# Reviewing a minibinder for a Mobiluncus mulieris cofactor biosynthesis protein

A lone histidine sits on a loop at this site, between a helix bearing both charged and nonpolar side chains and a stretch of strand. The target is the dinitrogenase iron-molybdenum cofactor biosynthesis domain-containing protein of Mobiluncus mulieris, possibly just one domain of it, and the binder is an 89-residue helical miniprotein. All structures and binding effects here are computed, and none is measured.

Target sequence: MIIQVFAVPAVASWFDGFMRGWLKSAPHDILTMQTIAVPGSVAVPGVPVLPPRHLKLDSGAEQVVVFTPEITGEPGVGDLTSLVVSKVWRHGIQPVVALAMDTPLSRRQLAESGLSGVYLLAEQPNRSLEDWGKILGQTWHHD

Starting binder: SKKRRAVRKFIRALRKALRVARRNGVDPKDIRLLIKVARQILRAIRRLVRRGDSLDDIEQRIRQYLQALKNQLRILYGIDVNLDVNFDD

Structure prediction before any mutation:
């Protein structure tokens, strides 16, 4: 199965732990990531980025995951989640889930995001990025 | 064409990954699974070519898939391999 991850630069570093967990559950899945410099994002040294117009969906992906510290709900502009959902809707229906920090704004957006699921990282989590990758890798593999 | 050359370079990188995995003693069952992964991402790239996607988009997707395969070899088997491809020659 091909999984496409999109991240804002500030949380692009989540990918390594998330991927480790996913591959423990589903060792032959393919995980790729694009880091998108949405408006208001801050450059991170050593993290290559794409402008929002260069975001490219993988039509072979069966799952899309968005990494963002906060889900703002602003359509198609500075909110990577909204941008990804809008592109998925235009090109076909793909499950989109978000991995976000547990903030009041992220919690307020849970029901109205157009997402198939939202998973919240606590500041000192009982669950790590690896644990979330492991859980999601199990969830999307149905026998 | 330039797209066919990019696909040939991708195939060579996929073959290199499998060769390195075999040389590092990866179990034959896991080699068969890595072959399935390689076939899946090669089919995905061939689909982009048939669809008429631009050379730049095809090359970028090849790099993304090779990075993913490099990550799997490192994480699952402790193998570090250079799969970087130069498309300009």
């Amino acid at each position: 199965m091909i999984i496409q991850v999109f991240a804002v630069p500030a949380v692009a570093s989540w990918f390594d732990g998330f991927m480790r967990g996913w591959l423990k559950s589903a060792p032959h899945d393919i995980l790729t990531m694009q880091t998108i410099a949405v408006p208001g994002s801050v450059a991170v040294p050593g993290v290559p980025v794409l402008p929002p117009r260069h975001l490219k969906l993988d039509s072979g992906a069966e799952q899309v995951v968005v990494f963002t510290p906060e889900i703002t709900g602003e359509p198609g502009v500075g909110d990577l989640t909204s941008l990804v959902v809008s592109k998925v809707w235009r090109h076909g229906i793909q499950p989109v889930v978000a991995l976000a920090m547990d903030t009041p704004l992220s919690r307020r957006q849970l029901a109205e995001s157009g997402l198939s699921g939202v998973y919240l990282l606590a500041e000192q989590p009982n669950r790590s990025l690896e644990d979330w990758g492991k859980i999601l890798g199990q969830t999307w593999h149905h026998d | 064409s330039k797209k066919r050359r990019a696909v040939r370079k991708f195939i060579r990188a996929l073959r290199k990954a499998l060769r390195v995995a075999r040389r590092n003693g990866v179990d034959p069952k896991d080699i068969r699974l890595l072959i399935k992964v390689a076939r899946q991402i090669l089919r995905a790239i061939r689909r982009l070519v048939r669809r008429g996607d631009s050379l730049d988009d095809i090359e970028q997707r090849i790099r993304q898939y090779l990075q993913a395969l490099k990550n799997q070899l490192r994480i699952l088997y402790g193998i570090d391999v250079n799969l970087d491809v130069n498309f300009d020659d």

The binder's second helix lies against target H28, I30 and I2 and reaches target S59. Its third helix runs from target K56 and D58, across T32, to the target helix carrying D16, M19, R20 and L23. Each candidate is made from the current lead and compared with it, beginning with the starting binder. Mutations always refer to the binder.

## Candidate 1: A68->T

Binder A68, in the third helix, only grazes target I30, L31 and T32. Threonine here is strongly disfavored by the calculation and is dropped. No reliable binding pose emerges, so there are no new contacts to read. The alanine may occupy a spot where the helix approaches the target strand too closely for a branched side chain.

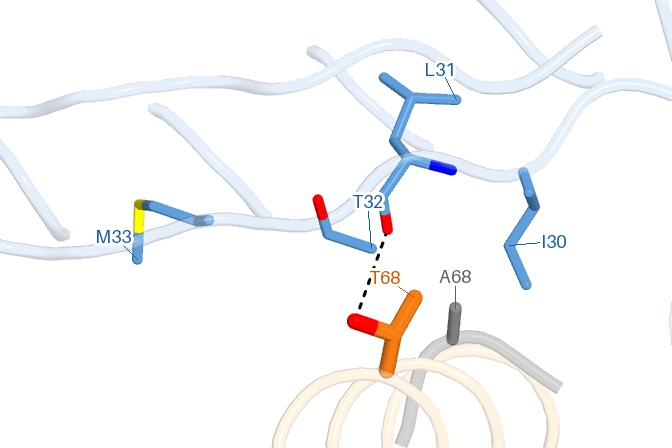
A68->T beside target I30, L31 and T32, with the old side chain in gray, the new one in orange and target residues in blue. These views use one predicted model apiece and draw its polar contacts as dashes; some don't hold up in repeat predictions, and the text doesn't count them.

## Candidate 2: R61->K

Binder R61, also in the third helix, rests against target D58 and forms a salt bridge with it. The lysine variant is a poorer predicted binder, so arginine stays. Lysine keeps both interactions, and binder Q64 gains contact with target Q34. These contacts do not explain the loss.

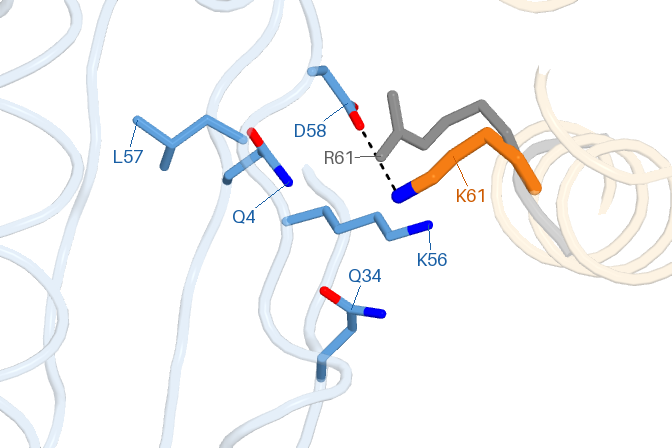
R61->K with target K56, L57 and D58.

## Candidate 3: A68->I

Isoleucine replaces the alanine that lightly brushes target I30, L31 and T32. The mutation is predicted to destabilize the complex severely and is discarded. Again the binder finds no dependable placement. With polar threonine and nonpolar isoleucine faring alike, size or branching is a likelier cause than polarity.

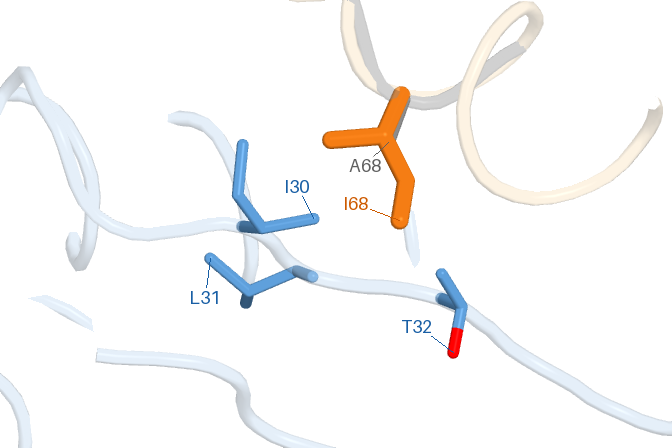
A68->I, laid onto the earlier design's pose, with target I30, L31 and T32.

## Candidate 4: Y65->D

In the third helix, binder Y65 lies against target I2 and T32 and hydrogen bonds to target D58. Aspartate is expected to reduce affinity sharply, and the current lead stands. The model gives no trustworthy pose. Plausibly, the mutation both removes a ring that covers nonpolar surface and puts a negative charge near the target's aspartate.

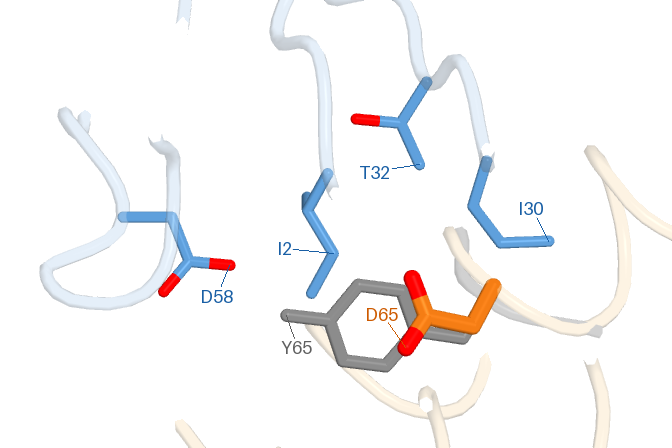
Y65->D among target I2, I30, T32 and D58.

## Candidate 5: V37->T + D57->L

Binder V37, in the second helix, contacts target H28 and I30, while binder D57, in the third, forms a salt bridge with target K56. The calculation disfavors the pair, and neither mutation is kept. Threonine still meets I30 and hydrogen bonds to the H28 backbone, but leucine makes no lasting target contact. Either the lost charge pair or the added polarity beside I30 could be responsible.

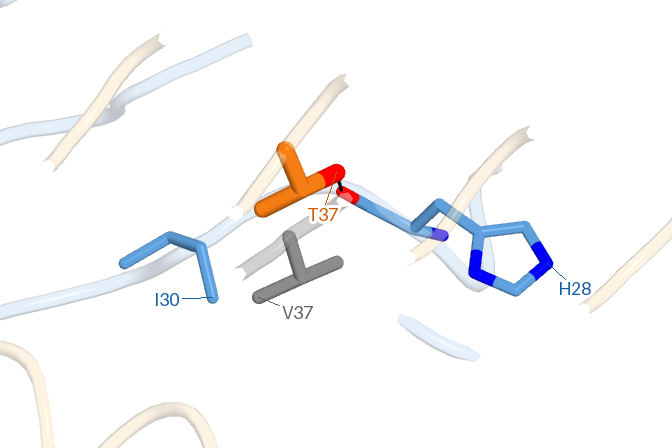
V37->T next to target H28 and I30.

## Candidate 6: I75->L

Late in the third helix, binder I75 nestles against target M19, R20 and L23. Leucine leaves predicted affinity essentially unchanged and is not adopted. It shifts onto target D16 and M19. Elsewhere, binder Q40 reaches target I30, binder R61 hydrogen bonds to the backbone of target L57, and binder R74 no longer sits near the like charge of target R20. The gains and losses appear to cancel.

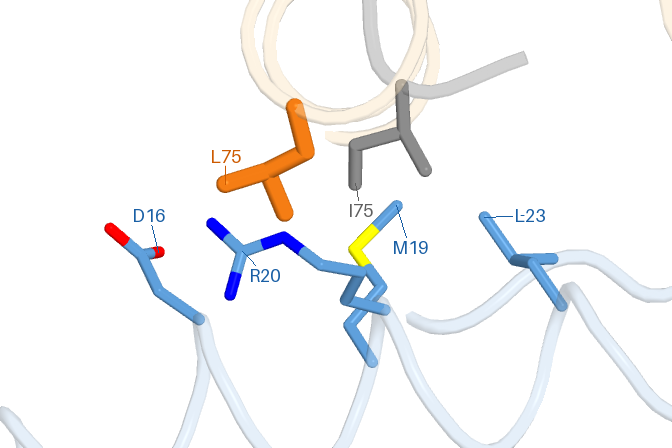
I75->L facing target D16, M19, R20 and L23.

## Candidate 7: R51->L + L76->Y

Binder R51, in the second helix, hydrogen bonds to target S59, and binder L76, in the third, leans on target L23. This combination is a much poorer predicted binder and is set aside. The new leucine has no consistent partner, and the tyrosine only skims target L23 and P27. Losing a polar link and loosening a nonpolar one could each matter, but their shares cannot be separated.

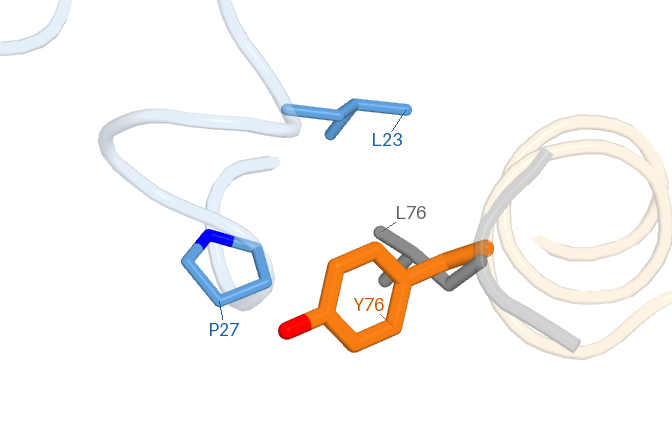
L76->Y near target L23 and P27.

## Candidate 8: I75->Y

Tyrosine replaces the isoleucine that meets target M19, R20 and L23. It is favored by the calculation, and this candidate becomes the current lead. The tyrosine lies against R20 and L23 and gives up M19. An aromatic ring can pack well along an arginine, which may help, though the contacts alone do not account for the gain.

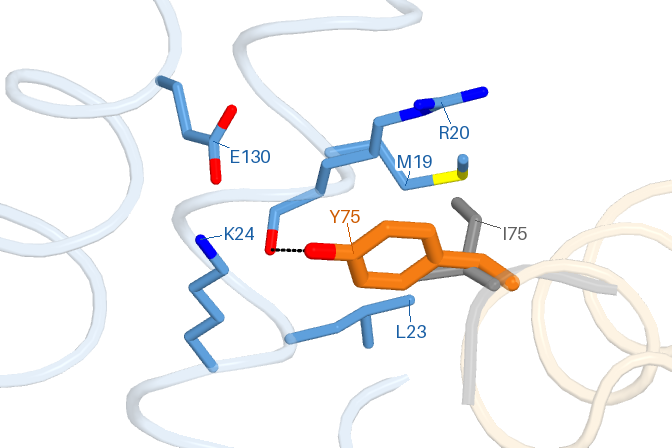
I75->Y with target M19, R20, L23 and K24.

## Candidate 9: Y75->V

Binder Y75, resting on target R20 and L23, now becomes valine. The change is expected to enhance affinity and is carried forward. Valine sits against target D16, M19 and R20. Binder A68 now packs against target T32 and binder Y65 against target D58, while binder R61 hydrogen bonds to the target L57 backbone. In exchange, binder Q64 leaves target T32, and binder Q72 and L76 lose their links to target P27.

Such widespread changes suggest that the third helix settles differently. Size alone is no explanation, since both tyrosine and valine improve on isoleucine in the predictions.

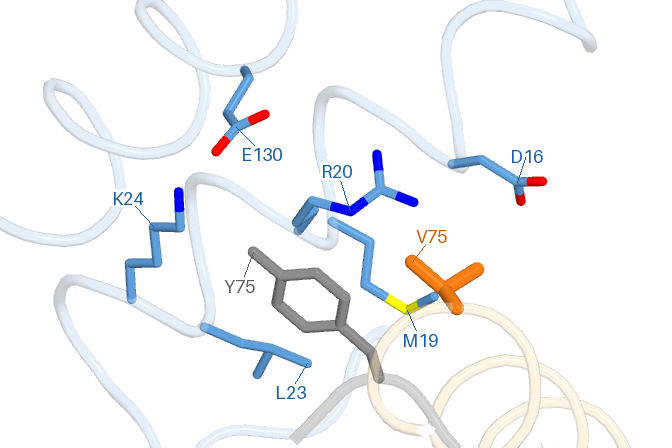
Y75->V with target D16, M19, R20 and L23.

## Candidate 10: I41->W

Binder I41, in the second helix, makes a nonpolar contact with target I30. Tryptophan is predicted to destabilize the complex greatly, so isoleucine remains. No convincing bound arrangement is found. The large indole probably cannot fit where the two isoleucines meet.

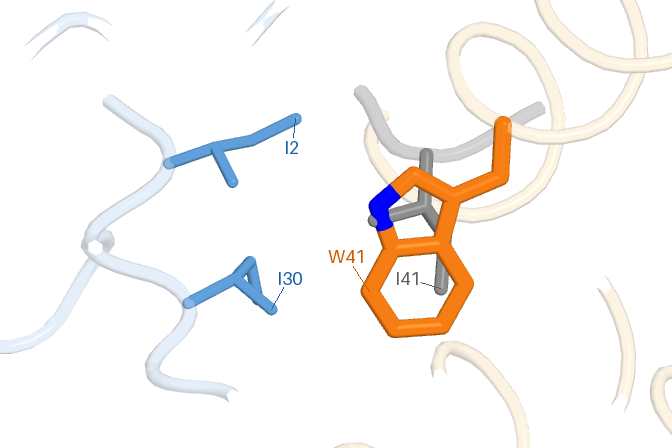
I41->W beside target I2 and I30.

## Candidate 11: R61->K

In the current lead, binder R61 packs and forms a salt bridge with target D58, and also hydrogen bonds to the target L57 backbone. Lysine is again disfavored by the calculation and is not retained. This time it keeps only the packing against D58. The missing polar links may contribute, but lysine also fared worse in candidate 2 with its salt bridge intact.

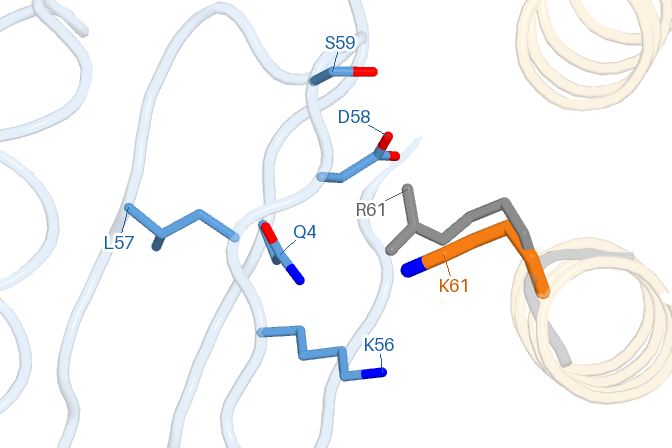
R61->K with target K56, L57, D58 and S59.

## Candidate 12: L48->I + R61->Q

Binder L48, in the second helix, has only a glancing contact with target S59, while binder R61 engages target D58 and the L57 backbone. The double mutant is a better predicted binder and takes over as the current lead. Isoleucine remains marginal at S59, and glutamine rests on D58 without the salt bridge or backbone hydrogen bond. The contacts offer no clear reason for the gain, and this candidate alone cannot assign it to either mutation.

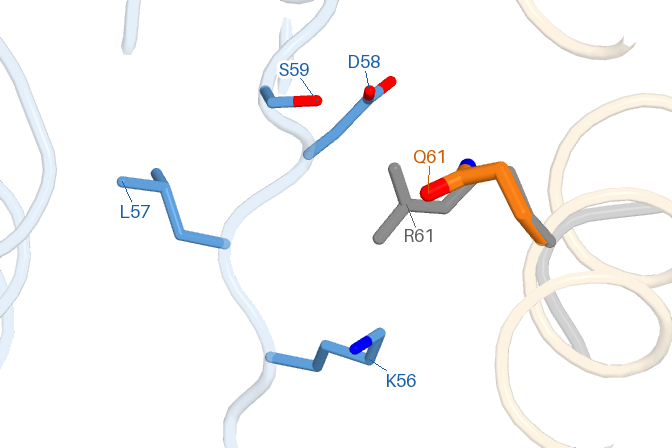
R61->Q alongside target K56, L57, D58 and S59.

## Candidate 13: Q61->R

Binder Q61, which simply packs against target D58, reverts to arginine while I48 stays. The reversion is expected to reduce affinity, so glutamine is kept. Arginine recovers the D58 salt bridge and the hydrogen bond to the target L57 backbone, but binder D57 stops packing against target K56, and binder Y65 against D58.

This isolates a predicted preference for glutamine in this background. A shorter, neutral side chain may let its neighbors sit better. The separate effect of I48 remains unknown.

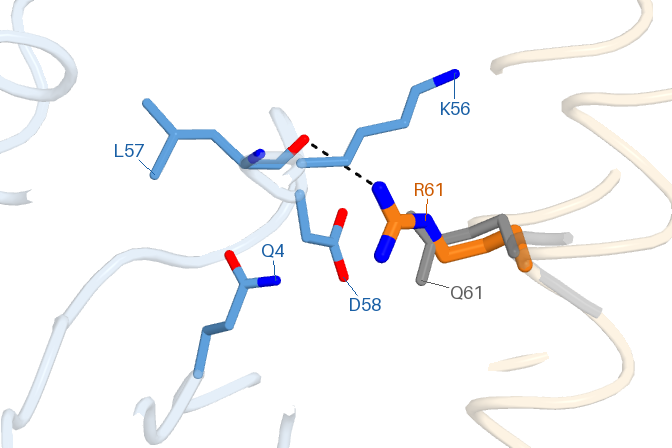
Q61->R with target K56, L57 and D58.

## Candidate 14: V75->Y

Binder V75 contacts target D16, M19 and R20, and its backbone hydrogen bonds to R20. Restoring tyrosine is heavily disfavored by the calculation, and valine stays. Tyrosine hydrogen bonds to D16 and lies against M19 and R20. Binder Q64, N71 and Q72 gain contacts with target T32, M19 and P27, respectively. On the second helix, however, binder L33 leaves target P27, and binder K36 and Q40 lose links to target H28.

The ring may shift the binder at the expense of that loop. The result agrees with candidate 9: tyrosine outdoes isoleucine in the predictions but trails valine.

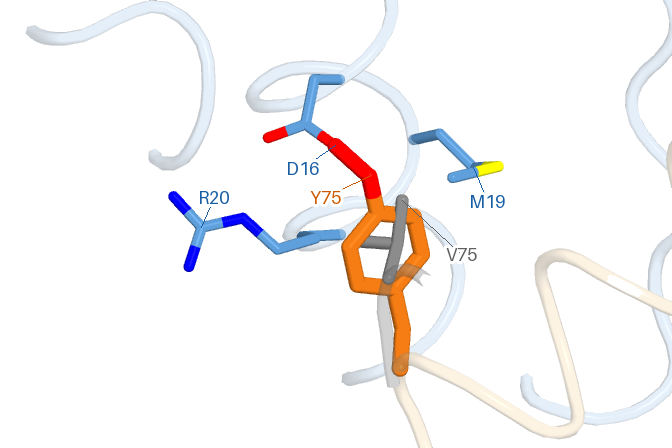
V75->Y against target D16, M19 and R20.

## Candidate 15: Q40->W + A44->F

Both positions lie in the second helix. Binder Q40 packs against target M1 and I2 and hydrogen bonds to the backbones of target M1 and H28, while binder A44 just brushes I2. Together the mutations are predicted to destabilize the complex, and neither is adopted.

Tryptophan retains only I2, and phenylalanine reaches target S59 and G60. Binder Q61 gains a hydrogen bond to target D58, but binder Y65 stops packing there and binder L33 leaves target P27. The added aromatic surface may not repay the lost backbone bonds, although neither mutation is tested alone.

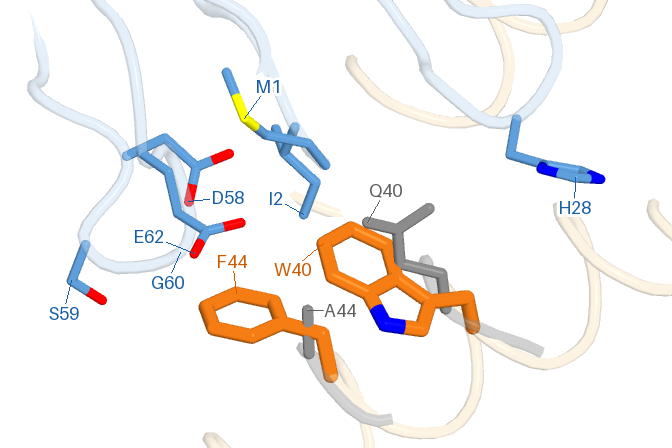
Q40->W + A44->F with target M1, I2, H28, S59 and G60.

## Candidate 16: K36->R + Q72->F

Binder K36, in the second helix, rests on target H28, and binder Q72, in the third, on target L23. This pair is expected to reduce affinity substantially and is not kept. Arginine hydrogen bonds to H28, phenylalanine stays on L23, and binder N71 gains target M19. Binder Q40 moves onto target I30, losing its packing with M1 and its bonds to the M1 and H28 backbones. That disruption may underlie the drop, but it cannot be traced to one mutation.

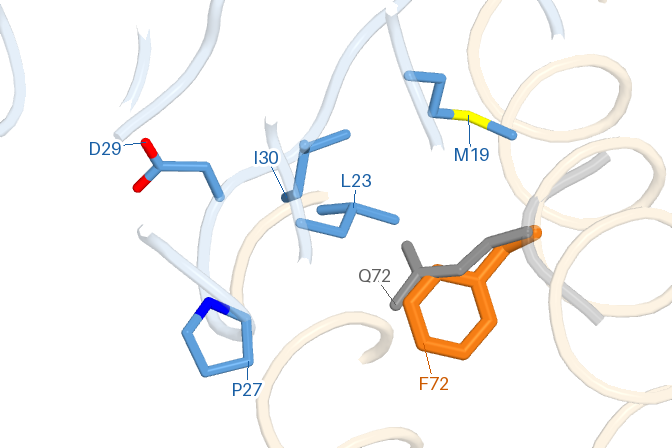
Q72->F near target M19, L23, P27 and I30.

## The resulting design

Candidate 12 is the best overall, differing from the start by L48->I + R61->Q + I75->V. It is a far better predicted binder than the starting design, and its interface is modelled with confidence.

Final binder: SKKRRAVRKFIRALRKALRVARRNGVDPKDIRLLIKVARQILRAIRRIVRRGDSLDDIEQQIRQYLQALKNQLRVLYGIDVNLDVNFDD

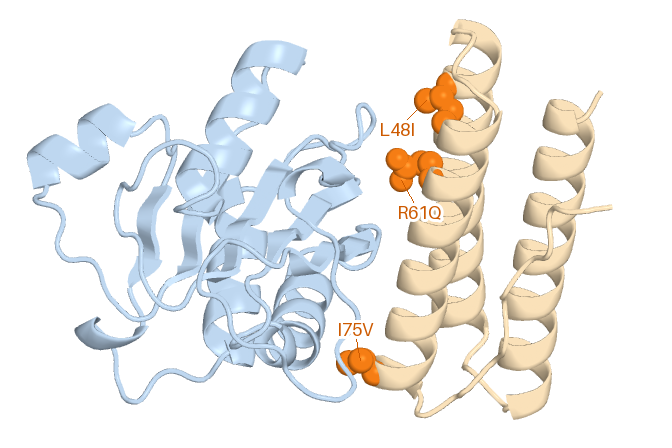
The whole final complex, with the target in pale blue, the binder in pale orange and the side chains that differ from the start as orange spheres.

## What this target wants from a binder

Over target I2, I30 and T32, the predictions favor a close, largely nonpolar fit: alanine at binder position 68, isoleucine at 41 and tyrosine at 65, which also hydrogen bonds to target D58. They argue strongly against threonine or isoleucine at 68, tryptophan at 41 and aspartate at 65.

Against target D16, M19 and R20, the calculation prefers valine at binder position 75, with binder R74 pairing with D16 nearby. At binder position 61, it favors neutral glutamine over arginine, and arginine over lysine, so a salt bridge to target D58 is not worth pursuing for its own sake.

Around target H28, the favored model uses binder L33, K36 and V37 for packing and Q40 for hydrogen bonds to the target backbone. Binder R51 and D57 provide polar links to target S59 and K56, while binder Q72 and L76 cover target L23. These residues are either untested or changed only in pairs, so their individual value is less certain. Overall, the predictions favor preserving these contacts and avoiding added bulk that displaces them.